# A nanobody and its variants against an EthD domain-containing protein

The target was an EthD domain-containing protein: MIKVTVMYPYTEGARFDHTYYRDMHMPMVKARLGSACAYYTIDKGLTGRVPAEPPAFVAMCGFICDSVEGYEAAIQPHRAEILGDIANYTDIVPVVQVSEVIVERLDL

The starting nanobody, numbered sequentially along its chain, was: QLQLVESGGGLVQAGGSMRLSCAASGSTDYLIMGWHRQAPGKQRELVAAILEDAISYDDSVKGRFTISRDNTKNTVYLQMNSLKVEDTAVYYCARSDLFSPTLVYWGQGTQVTVSS

The predicted pose of the binder on its target:
């Protein structure tokens, strides 16, 4: 199980439309990924290391997938649509990380 | 295989200017194109990146460096102004794809040396 994290660095004066990202962009991306992605999260950055610091990332998402290969195969056919939509919510160049999920714990 | 060829590096006095070029062997449309640098004994660090109309800079170069792209030539540029001795490094062009995140292609690098 892997996680693809897409992170938007905090930059003073940069635009990020959290409402469009949450309501328009990410639902579209999930629909294109289909069963290659089990679920996703969207995070809005609150603070950095201390409360007075800006967050390191204004926003980020995480896609939980069975494999990197499955993620890539599902998303690549839709690259123009997905990447073309970025301008509708941000002028920030994202950073991406692929991680292995070592533990997923949903204790209630 | 996609290839990246850097050019334009060399020796320059502090306060001077230099332009780096990165020629890609294929289209750069919808790719994250970037410049990274590595000073001796330091980790490689991102300097600037471009994705379509989106542009990001490291804080240490903001206002001095400008990244740009010529789509007709599949070439990305780094204009470096007001150069400082601490800008001395090997500069690498990089290409990554948001949708193939494990694949990053690097150029061979070009040396930039800023003398006081």
């Amino acid at each position: 199980m892997i996680k693809v994290t897409v992170m938007y660095p905090y930059t003073e004066g940069a635009r990020f439309d959290h409402t469009y990202y949450r309501d328009m962009h990410m639902p579209m991306v999930k629909a294109r990924l289909g069963s290659a992605c089990a679920y996703y999260t969207i995070d809005k950055g609150l603070t950095g290391r201390v409360p007075a610091e800006p967050p390191a990332f204004v926003a980020m998402c995480g896609f939980i997938c069975d494999s990197v290969e499955g993620y890539e195969a599902a998303i690549q056919p839709h690259r123009a649509e997905i990447l073309g939509d970025i301008a509708n919510y941000t002028d920030i160049v994202p950073v991406v990380q692929v991680s292995e999920v070592i533990v997923e714990r949903l204790d209630l | 295989q996609l290839q990246l060829v850097e050019s334009g590096g060399g020796l320059v006095q502090a306060g001077g200017s230099m332009r780096l070029s990165c020629a890609a062997s294929g289209s750069t449309d919808y790719l994250i194109m970037g410049w990274h640098r590595q000073a001796p004994g330091k980790q490689r660090e991102l300097v600037a990146a471009i994705l379509e109309d989106a542009i990001s800079y490291d804080d240490s170069v903001k206002g001095r460096f400008t990244i740009s792209r010529d789509n007709t030539k599949n070439t990305v540029y780094l204009q470096m102004n007001s150069l400082k001795v601490e800008d001395t490094a090997v500069y690498y062009c990089a290409r990554s794809d948001l949708f193939s995140p494990t694949l990053v292609y690097w150029g061979q690098g070009t040396q930039v040396t800023v003398s006081s």

Nothing here was measured: the structures were predicted, and every effect on binding was computed from them.

## The CDR loops and the target's helices

In the first round, the binder took two mutations, tyrosine 30 to tryptophan in CDR1 and isoleucine 50 to tyrosine in CDR2. Carrying both, the predicted complex appeared far less stable than the starting design, our baseline. Tyr30 had rested on the target's Leu83 and hydrogen-bonded through its backbone to Arg79, while Ile50 only grazed the target's Val93. The variant could not be placed reliably, and either larger side chain may have been responsible.

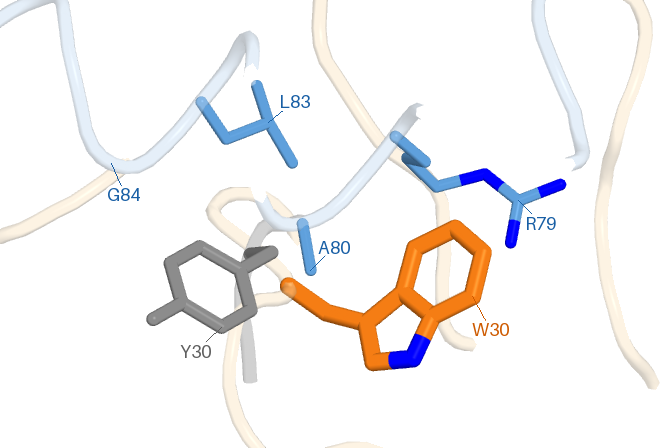
Tyrosine 30 to tryptophan, with the old side chain gray, the new one orange, and the target's Arg79, Ala80, Leu83 and Gly84 blue. Dashes in these pictures mark polar contacts in a single prediction; the text goes by what most predictions agree on, which may be fewer bonds.

Round two changed leucine 98 to lysine in CDR3, and under this mutation the interface was predicted to become much weaker. The leucine had nestled among the target's Val6, Leu83, Pro94 and Val96. No dependable model emerged for lysine, whose charge would probably be costly to bury among such nonpolar neighbors.

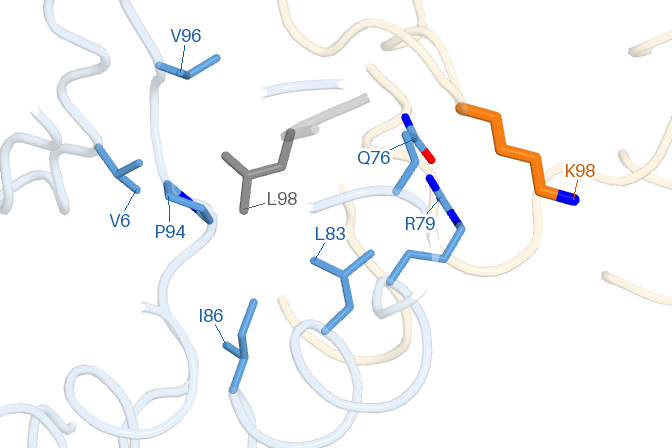
Leucine 98 to lysine, overlaid on the earlier pose near the target's Val6, Leu83, Pro94 and Val96.

Next came serine 100 to aspartate, also in CDR3, and this variant's predicted engagement with the target faded sharply. The serine had hydrogen-bonded to the target's Gln76. Aspartate's position was uncertain, but its negative charge may have been unwelcome near the target's Glu72.

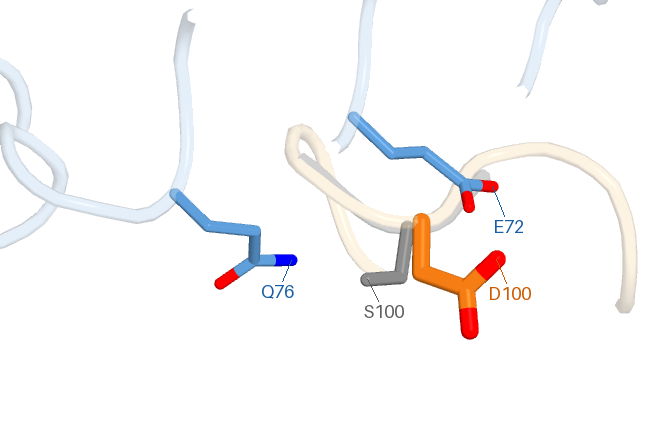
Serine 100 to aspartate, beside the target's Glu72 and Gln76.

Round four paired serine 56 to alanine in CDR2 with serine 100 to isoleucine, and the computed verdict was detrimental. Both of these binder serines had made hydrogen bonds, Ser56 to the backbone of the target's Val93 and Ser100 to its Gln76. Neither new side chain could do that, though without a trustworthy structure we could not tell which loss mattered.

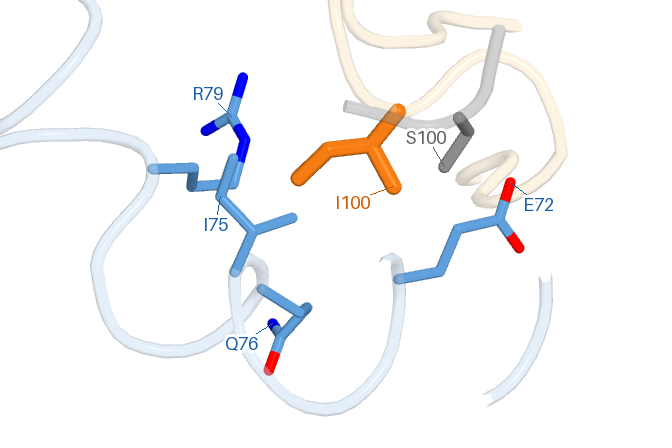
Serine 100 to isoleucine, with the target's Glu72, Ile75, Gln76 and Arg79.

Once threonine 102 to leucine was introduced in CDR3, the modelled interaction strengthened. Threonine had touched the target's Val98; leucine kept that contact and reached Val68 as well. A longer, wholly nonpolar side chain plausibly suited these valines better. The backbone of the binder's Leu98 also gained a hydrogen bond to the target's Tyr71. This variant became the baseline.

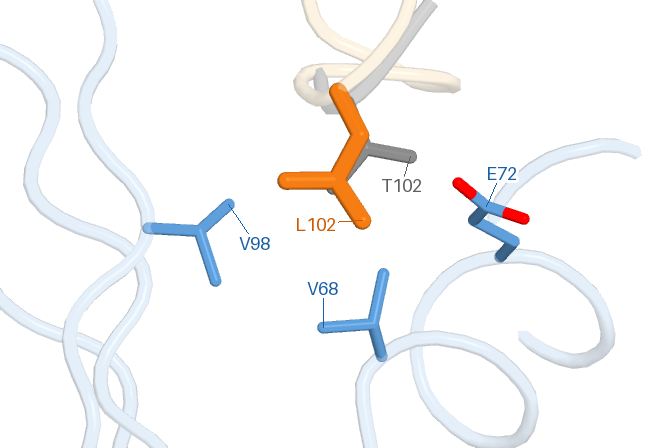
Threonine 102 to leucine, near the target's Val68, Glu72 and Val98.

## The target's nonpolar patches

Carrying serine 56 to isoleucine, the modelled complex appeared less stable than the new baseline. The binder's serine had both leaned on the target's Val93 and hydrogen-bonded to its backbone. Isoleucine might seem a natural partner for valine, but it has no hydroxyl to offer. That explanation remained an inference, since the variant had no convincing placement.

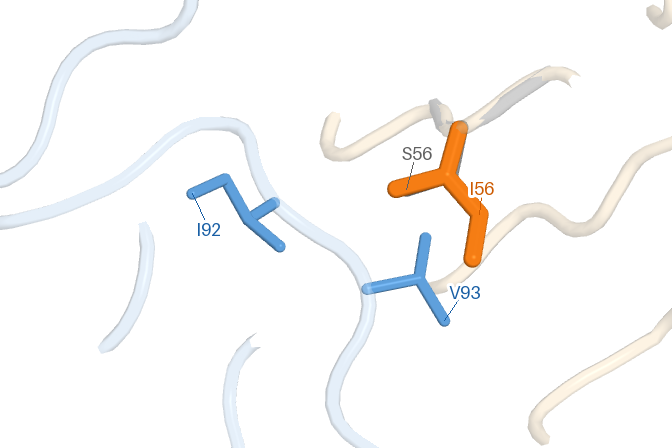
Serine 56 to isoleucine, overlaid on the earlier pose beside the target's Ile92 and Val93.

Round seven changed the binder's leucine 102 to isoleucine, and the interface was expected to become weaker. Both isomers lay against the target's Val68 and Val98, so the contacts did not explain the difference. Perhaps branching close to the backbone, which isoleucine shares with threonine, fitted less comfortably. Leucine stayed.

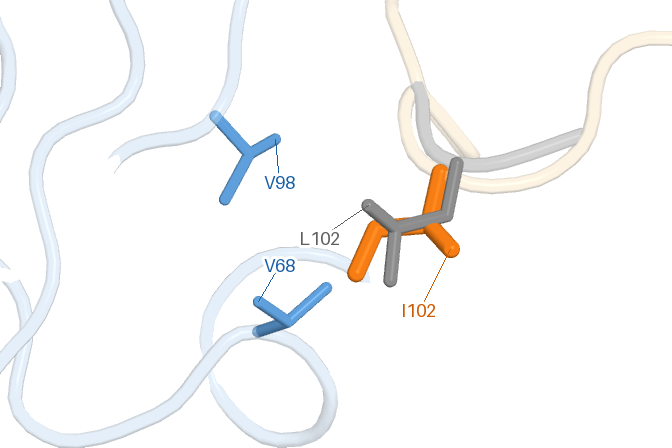
Leucine 102 to isoleucine, with the target's Val68 and Val98.

The next variant combined aspartate 29 to glutamate in CDR1 with leucine 51 to glycine in CDR2, and its predicted engagement fell steeply. Asp29 had merely brushed the target's Arg79, whereas Leu51 had covered the target's Val93 and Pro94. Stripping away that hydrophobic side chain seemed the likelier cause, but the mutations were never separated and the new contacts were unresolved.

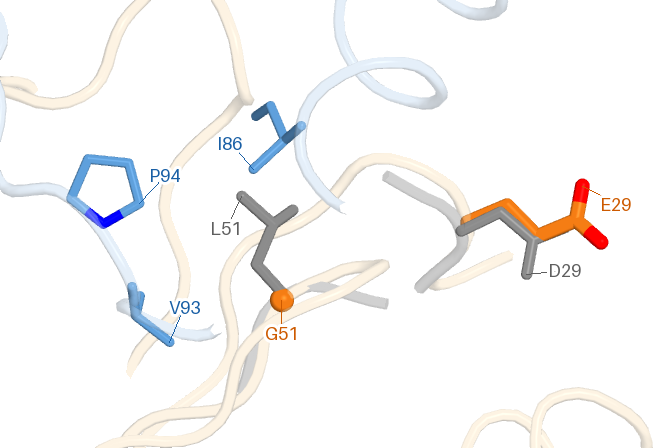
Leucine 51 to glycine with aspartate 29 to glutamate, overlaid on the earlier pose with the target's Ile86, Val93 and Pro94.

For phenylalanine 99 to aspartate in CDR3, the computed verdict was strongly detrimental. The ring had lain along a helical surface formed by the target's Ile75, Gln76, Arg79, Ile82 and Leu83, and its backbone had hydrogen-bonded to Gln76. No reliable arrangement was found for aspartate. Even with an arginine nearby, a small charged group presumably could not replace such broad packing.

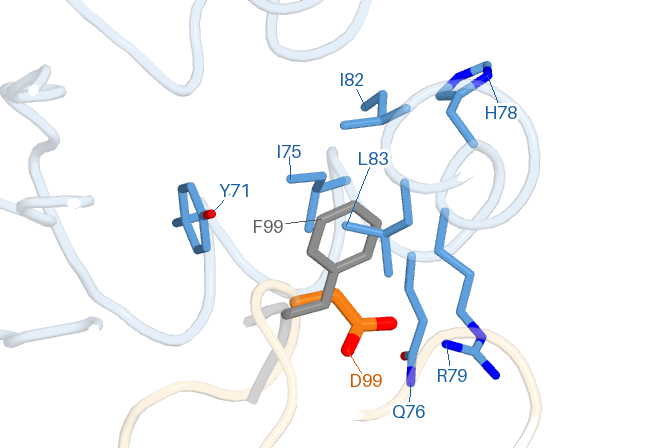
Phenylalanine 99 to aspartate, among the target's Ile75, Gln76, Arg79, Ile82 and Leu83.

Once tyrosine 30 to glutamate and serine 100 to isoleucine entered the binder together, the predicted interaction strengthened. Tyr30 had contacted the target's Ala80 and Leu83, with a backbone hydrogen bond to Arg79; glutamate stayed against Leu83 and formed a salt bridge with that arginine. Ile100 exchanged serine's hydrogen bond for packing against the target's Glu72 and Gln76, a reminder that polar residues also offer carbon surfaces.

Elsewhere, the binder's Leu51 reached the target's Leu83, and its framework Lys62 met the target's Thr11. The binder's Leu98 lost its bond to the target's Tyr71, and its Phe99 stopped packing against the target's Gln76. Neither mutation could take sole credit, and both passed into the baseline.

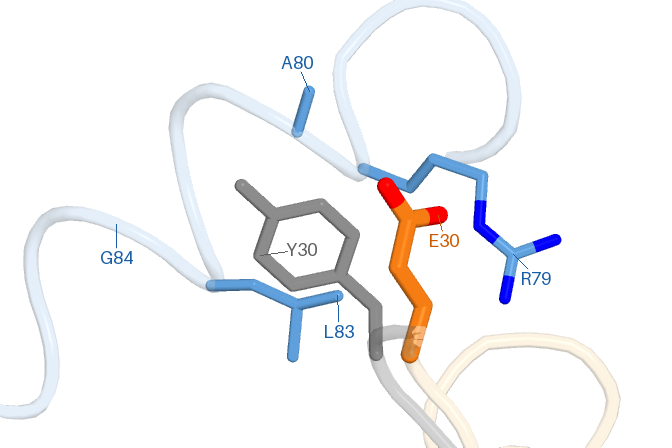
Tyrosine 30 to glutamate, near the target's Arg79, Ala80, Leu83 and Gly84.

## CDR2 and the target loop around Val93

Carrying isoleucine 55 to lysine in CDR2, the predicted complex appeared about as stable as the baseline. Isoleucine had made a backbone-to-backbone hydrogen bond with the target's Asp91, whereas lysine only skimmed Asp91 and Val93. Apparently little depended on this side chain, and the mutation was not kept.

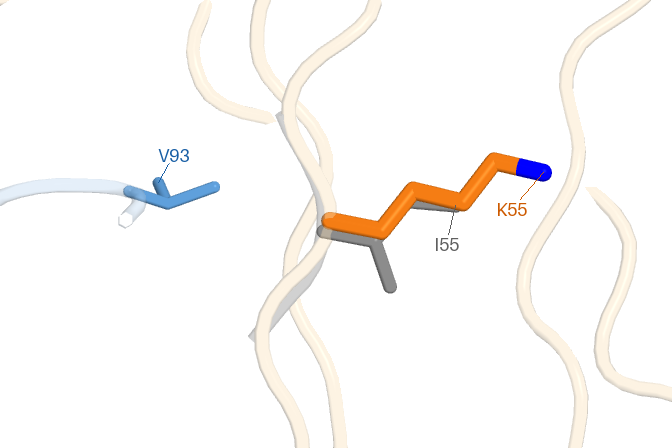
Isoleucine 55 to lysine, beside the target's Val93.

Round twelve took the binder's serine 56 to glycine, under which the interface was predicted to become far weaker. No credible bound structure emerged. Glycine removed the side chain that had touched the target's Val93 and bonded to its backbone, and it may also have made the loop more flexible.

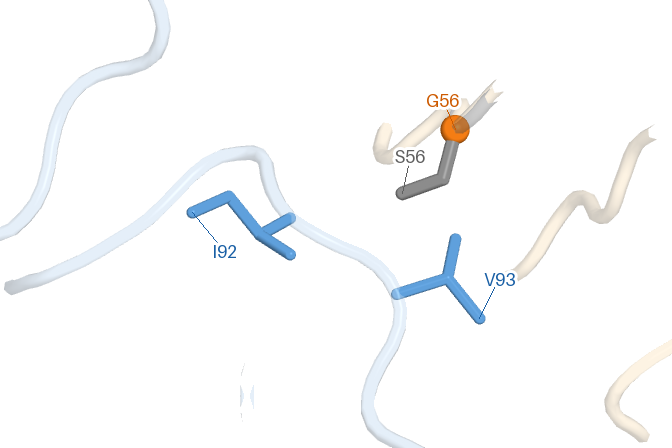
Serine 56 to glycine, overlaid on the earlier pose near the target's Ile92 and Val93.

With alanine 54 to isoleucine in CDR2, predicted engagement likely remained steady. In this baseline, alanine touched the target's Asp91, and isoleucine extended that to Ile86, Ala87, Ile92 and Val93. The wider contact brought no clear gain, for reasons the model left open, so alanine stayed.

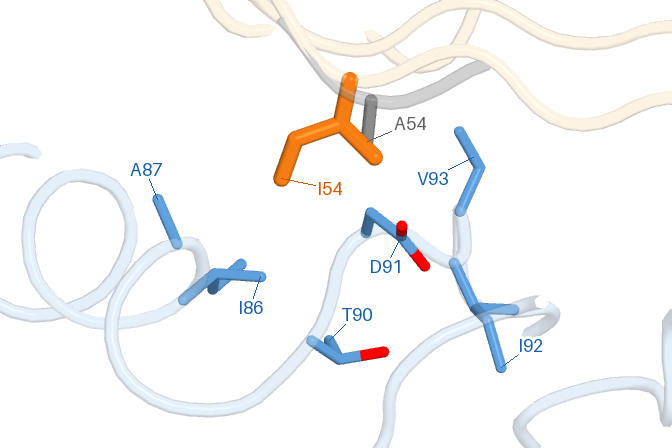
Alanine 54 to isoleucine, with the target's Ile86, Ala87, Asp91, Ile92 and Val93.

## Around the target's Arg79, Val93 and Val98

Round fourteen combined glutamate 30 to tyrosine with leucine 102 to serine in the binder, and the computed verdict was heavily detrimental. Gone were the charge that had paired with the target's Arg79 and the nonpolar bulk that had spanned its Val68 and Val98. Either loss could have mattered, and the model was too uncertain to show what replaced them.

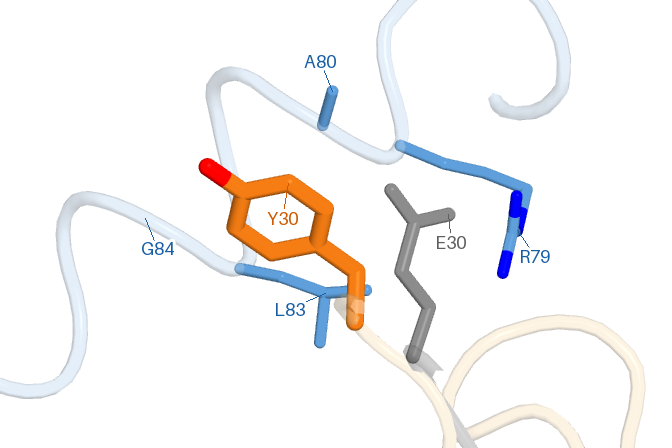
Glutamate 30 to tyrosine, beside the target's Arg79, Ala80, Leu83 and Gly84.

Once isoleucine 55 to leucine and leucine 102 to phenylalanine were introduced, the binder's modelled interaction weakened. Leu55 preserved the backbone bond to the target's Asp91, and Phe102 still met the target's Val68 and Val98. However, the binder's Ile100 and Pro101 both lost contact with the target's Glu72, and Pro101 also left the target's Tyr71. The larger ring may have nudged CDR3 aside, although it was not tried alone.

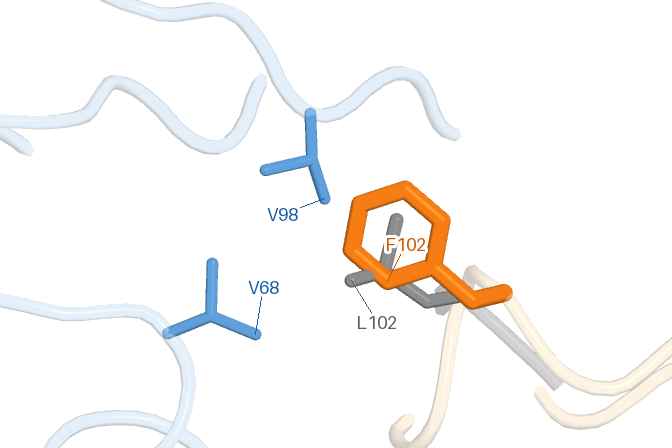
Leucine 102 to phenylalanine, with the target's Val68 and Val98.

Carrying leucine 51 to phenylalanine in CDR2, the computed complex appeared far less stable than the baseline. Leucine had fitted against the target's Leu83, Val93 and Pro94, while the ring could not be positioned with confidence. Taken with the earlier glycine variant, this suggested a site sensitive to size and shape as well as hydrophobicity.

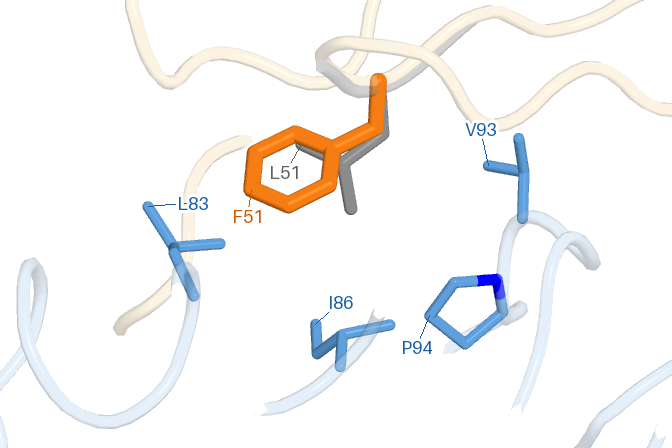
Leucine 51 to phenylalanine, overlaid on the earlier pose near the target's Leu83, Ile86, Val93 and Pro94.

Under serine 56 to phenylalanine in CDR2, the interface was expected to become much weaker, and the binding geometry was unclear. Like every other replacement here, phenylalanine lacked the hydroxyl that had bonded to the backbone of the target's Val93. Its bulk may have added crowding.

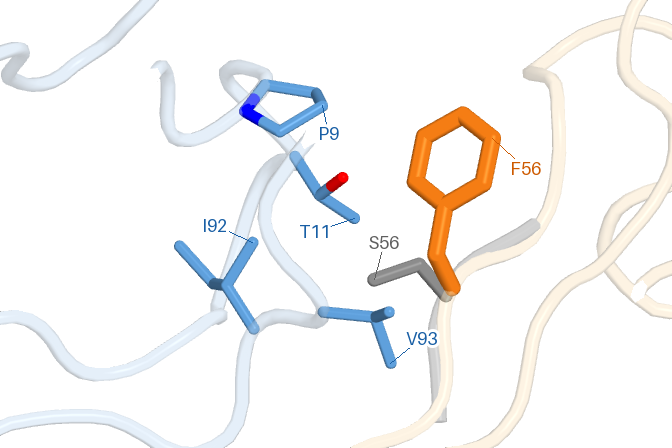
Serine 56 to phenylalanine, overlaid on the earlier pose with the target's Pro9, Thr11, Ile92 and Val93.

Round eighteen changed leucine 31 to tyrosine in CDR1, and the variant's predicted engagement intensified. Both residues only grazed the target's Arg79, so direct contact did not account for the gain. The binder's Glu52 newly settled against the target's Leu83, while its Lys62 and Pro101 lost their packing against the target's Thr11 and Tyr71, respectively. The effect may have been indirect, through a shift in the loops. The mutation was kept.

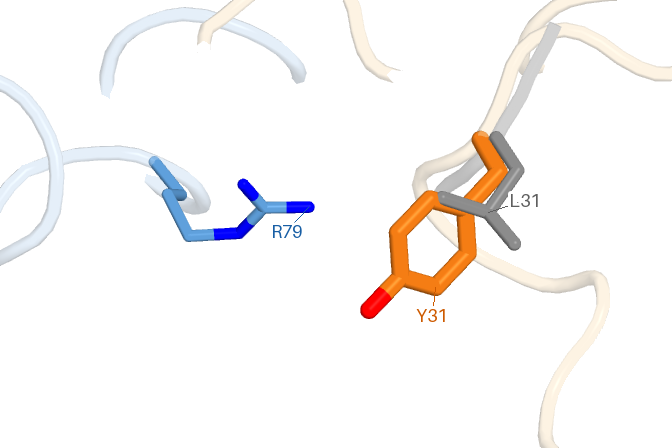
Leucine 31 to tyrosine, beside the target's Arg79.

## The whole interface

That variant was the best of the series, carrying tyrosine 30 to glutamate, leucine 31 to tyrosine, serine 100 to isoleucine and threonine 102 to leucine. It ranked far above the start in the predictions, and its interface was modelled with moderate confidence.

Its sequence was: QLQLVESGGGLVQAGGSMRLSCAASGSTDEYIMGWHRQAPGKQRELVAAILEDAISYDDSVKGRFTISRDNTKNTVYLQMNSLKVEDTAVYYCARSDLFIPLLVYWGQGTQVTVSS

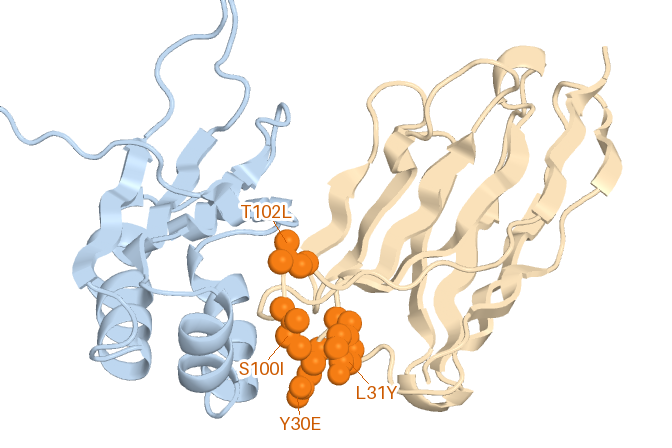
The whole final complex, with the target pale blue, the binder pale orange, and side chains that differ from the start as orange spheres.

So what did this target want from a binder? In CDR3, the predictions favored nonpolar side chains: Phe99 against the target's helical surface, and Leu102 across the target's Val68 and Val98. They also strongly preferred leucine to lysine at binder position 98, although that leucine was not among the final model's main contacts.

In CDR2, they favored a medium-sized aliphatic residue, Leu51, and a small hydroxyl-bearing one, Ser56, both against the target's Val93. Binder positions 54 and 55 were more forgiving. Around the target's Arg79, the favored design made salt bridges through its own Glu30 and the unvaried Asp97. The benefit of the binder's Glu30 was seen only together with Ile100, and its Tyr31 helped for reasons that remained unclear.

The predictions argued against putting charge at binder positions 98 and 99, aspartate at 100, an aromatic ring at 51, or any of the tested substitutes for serine at 56. At 102, even the step from leucine to isoleucine was unfavorable, so the predicted preference was for hydrophobic side chains of a matching shape.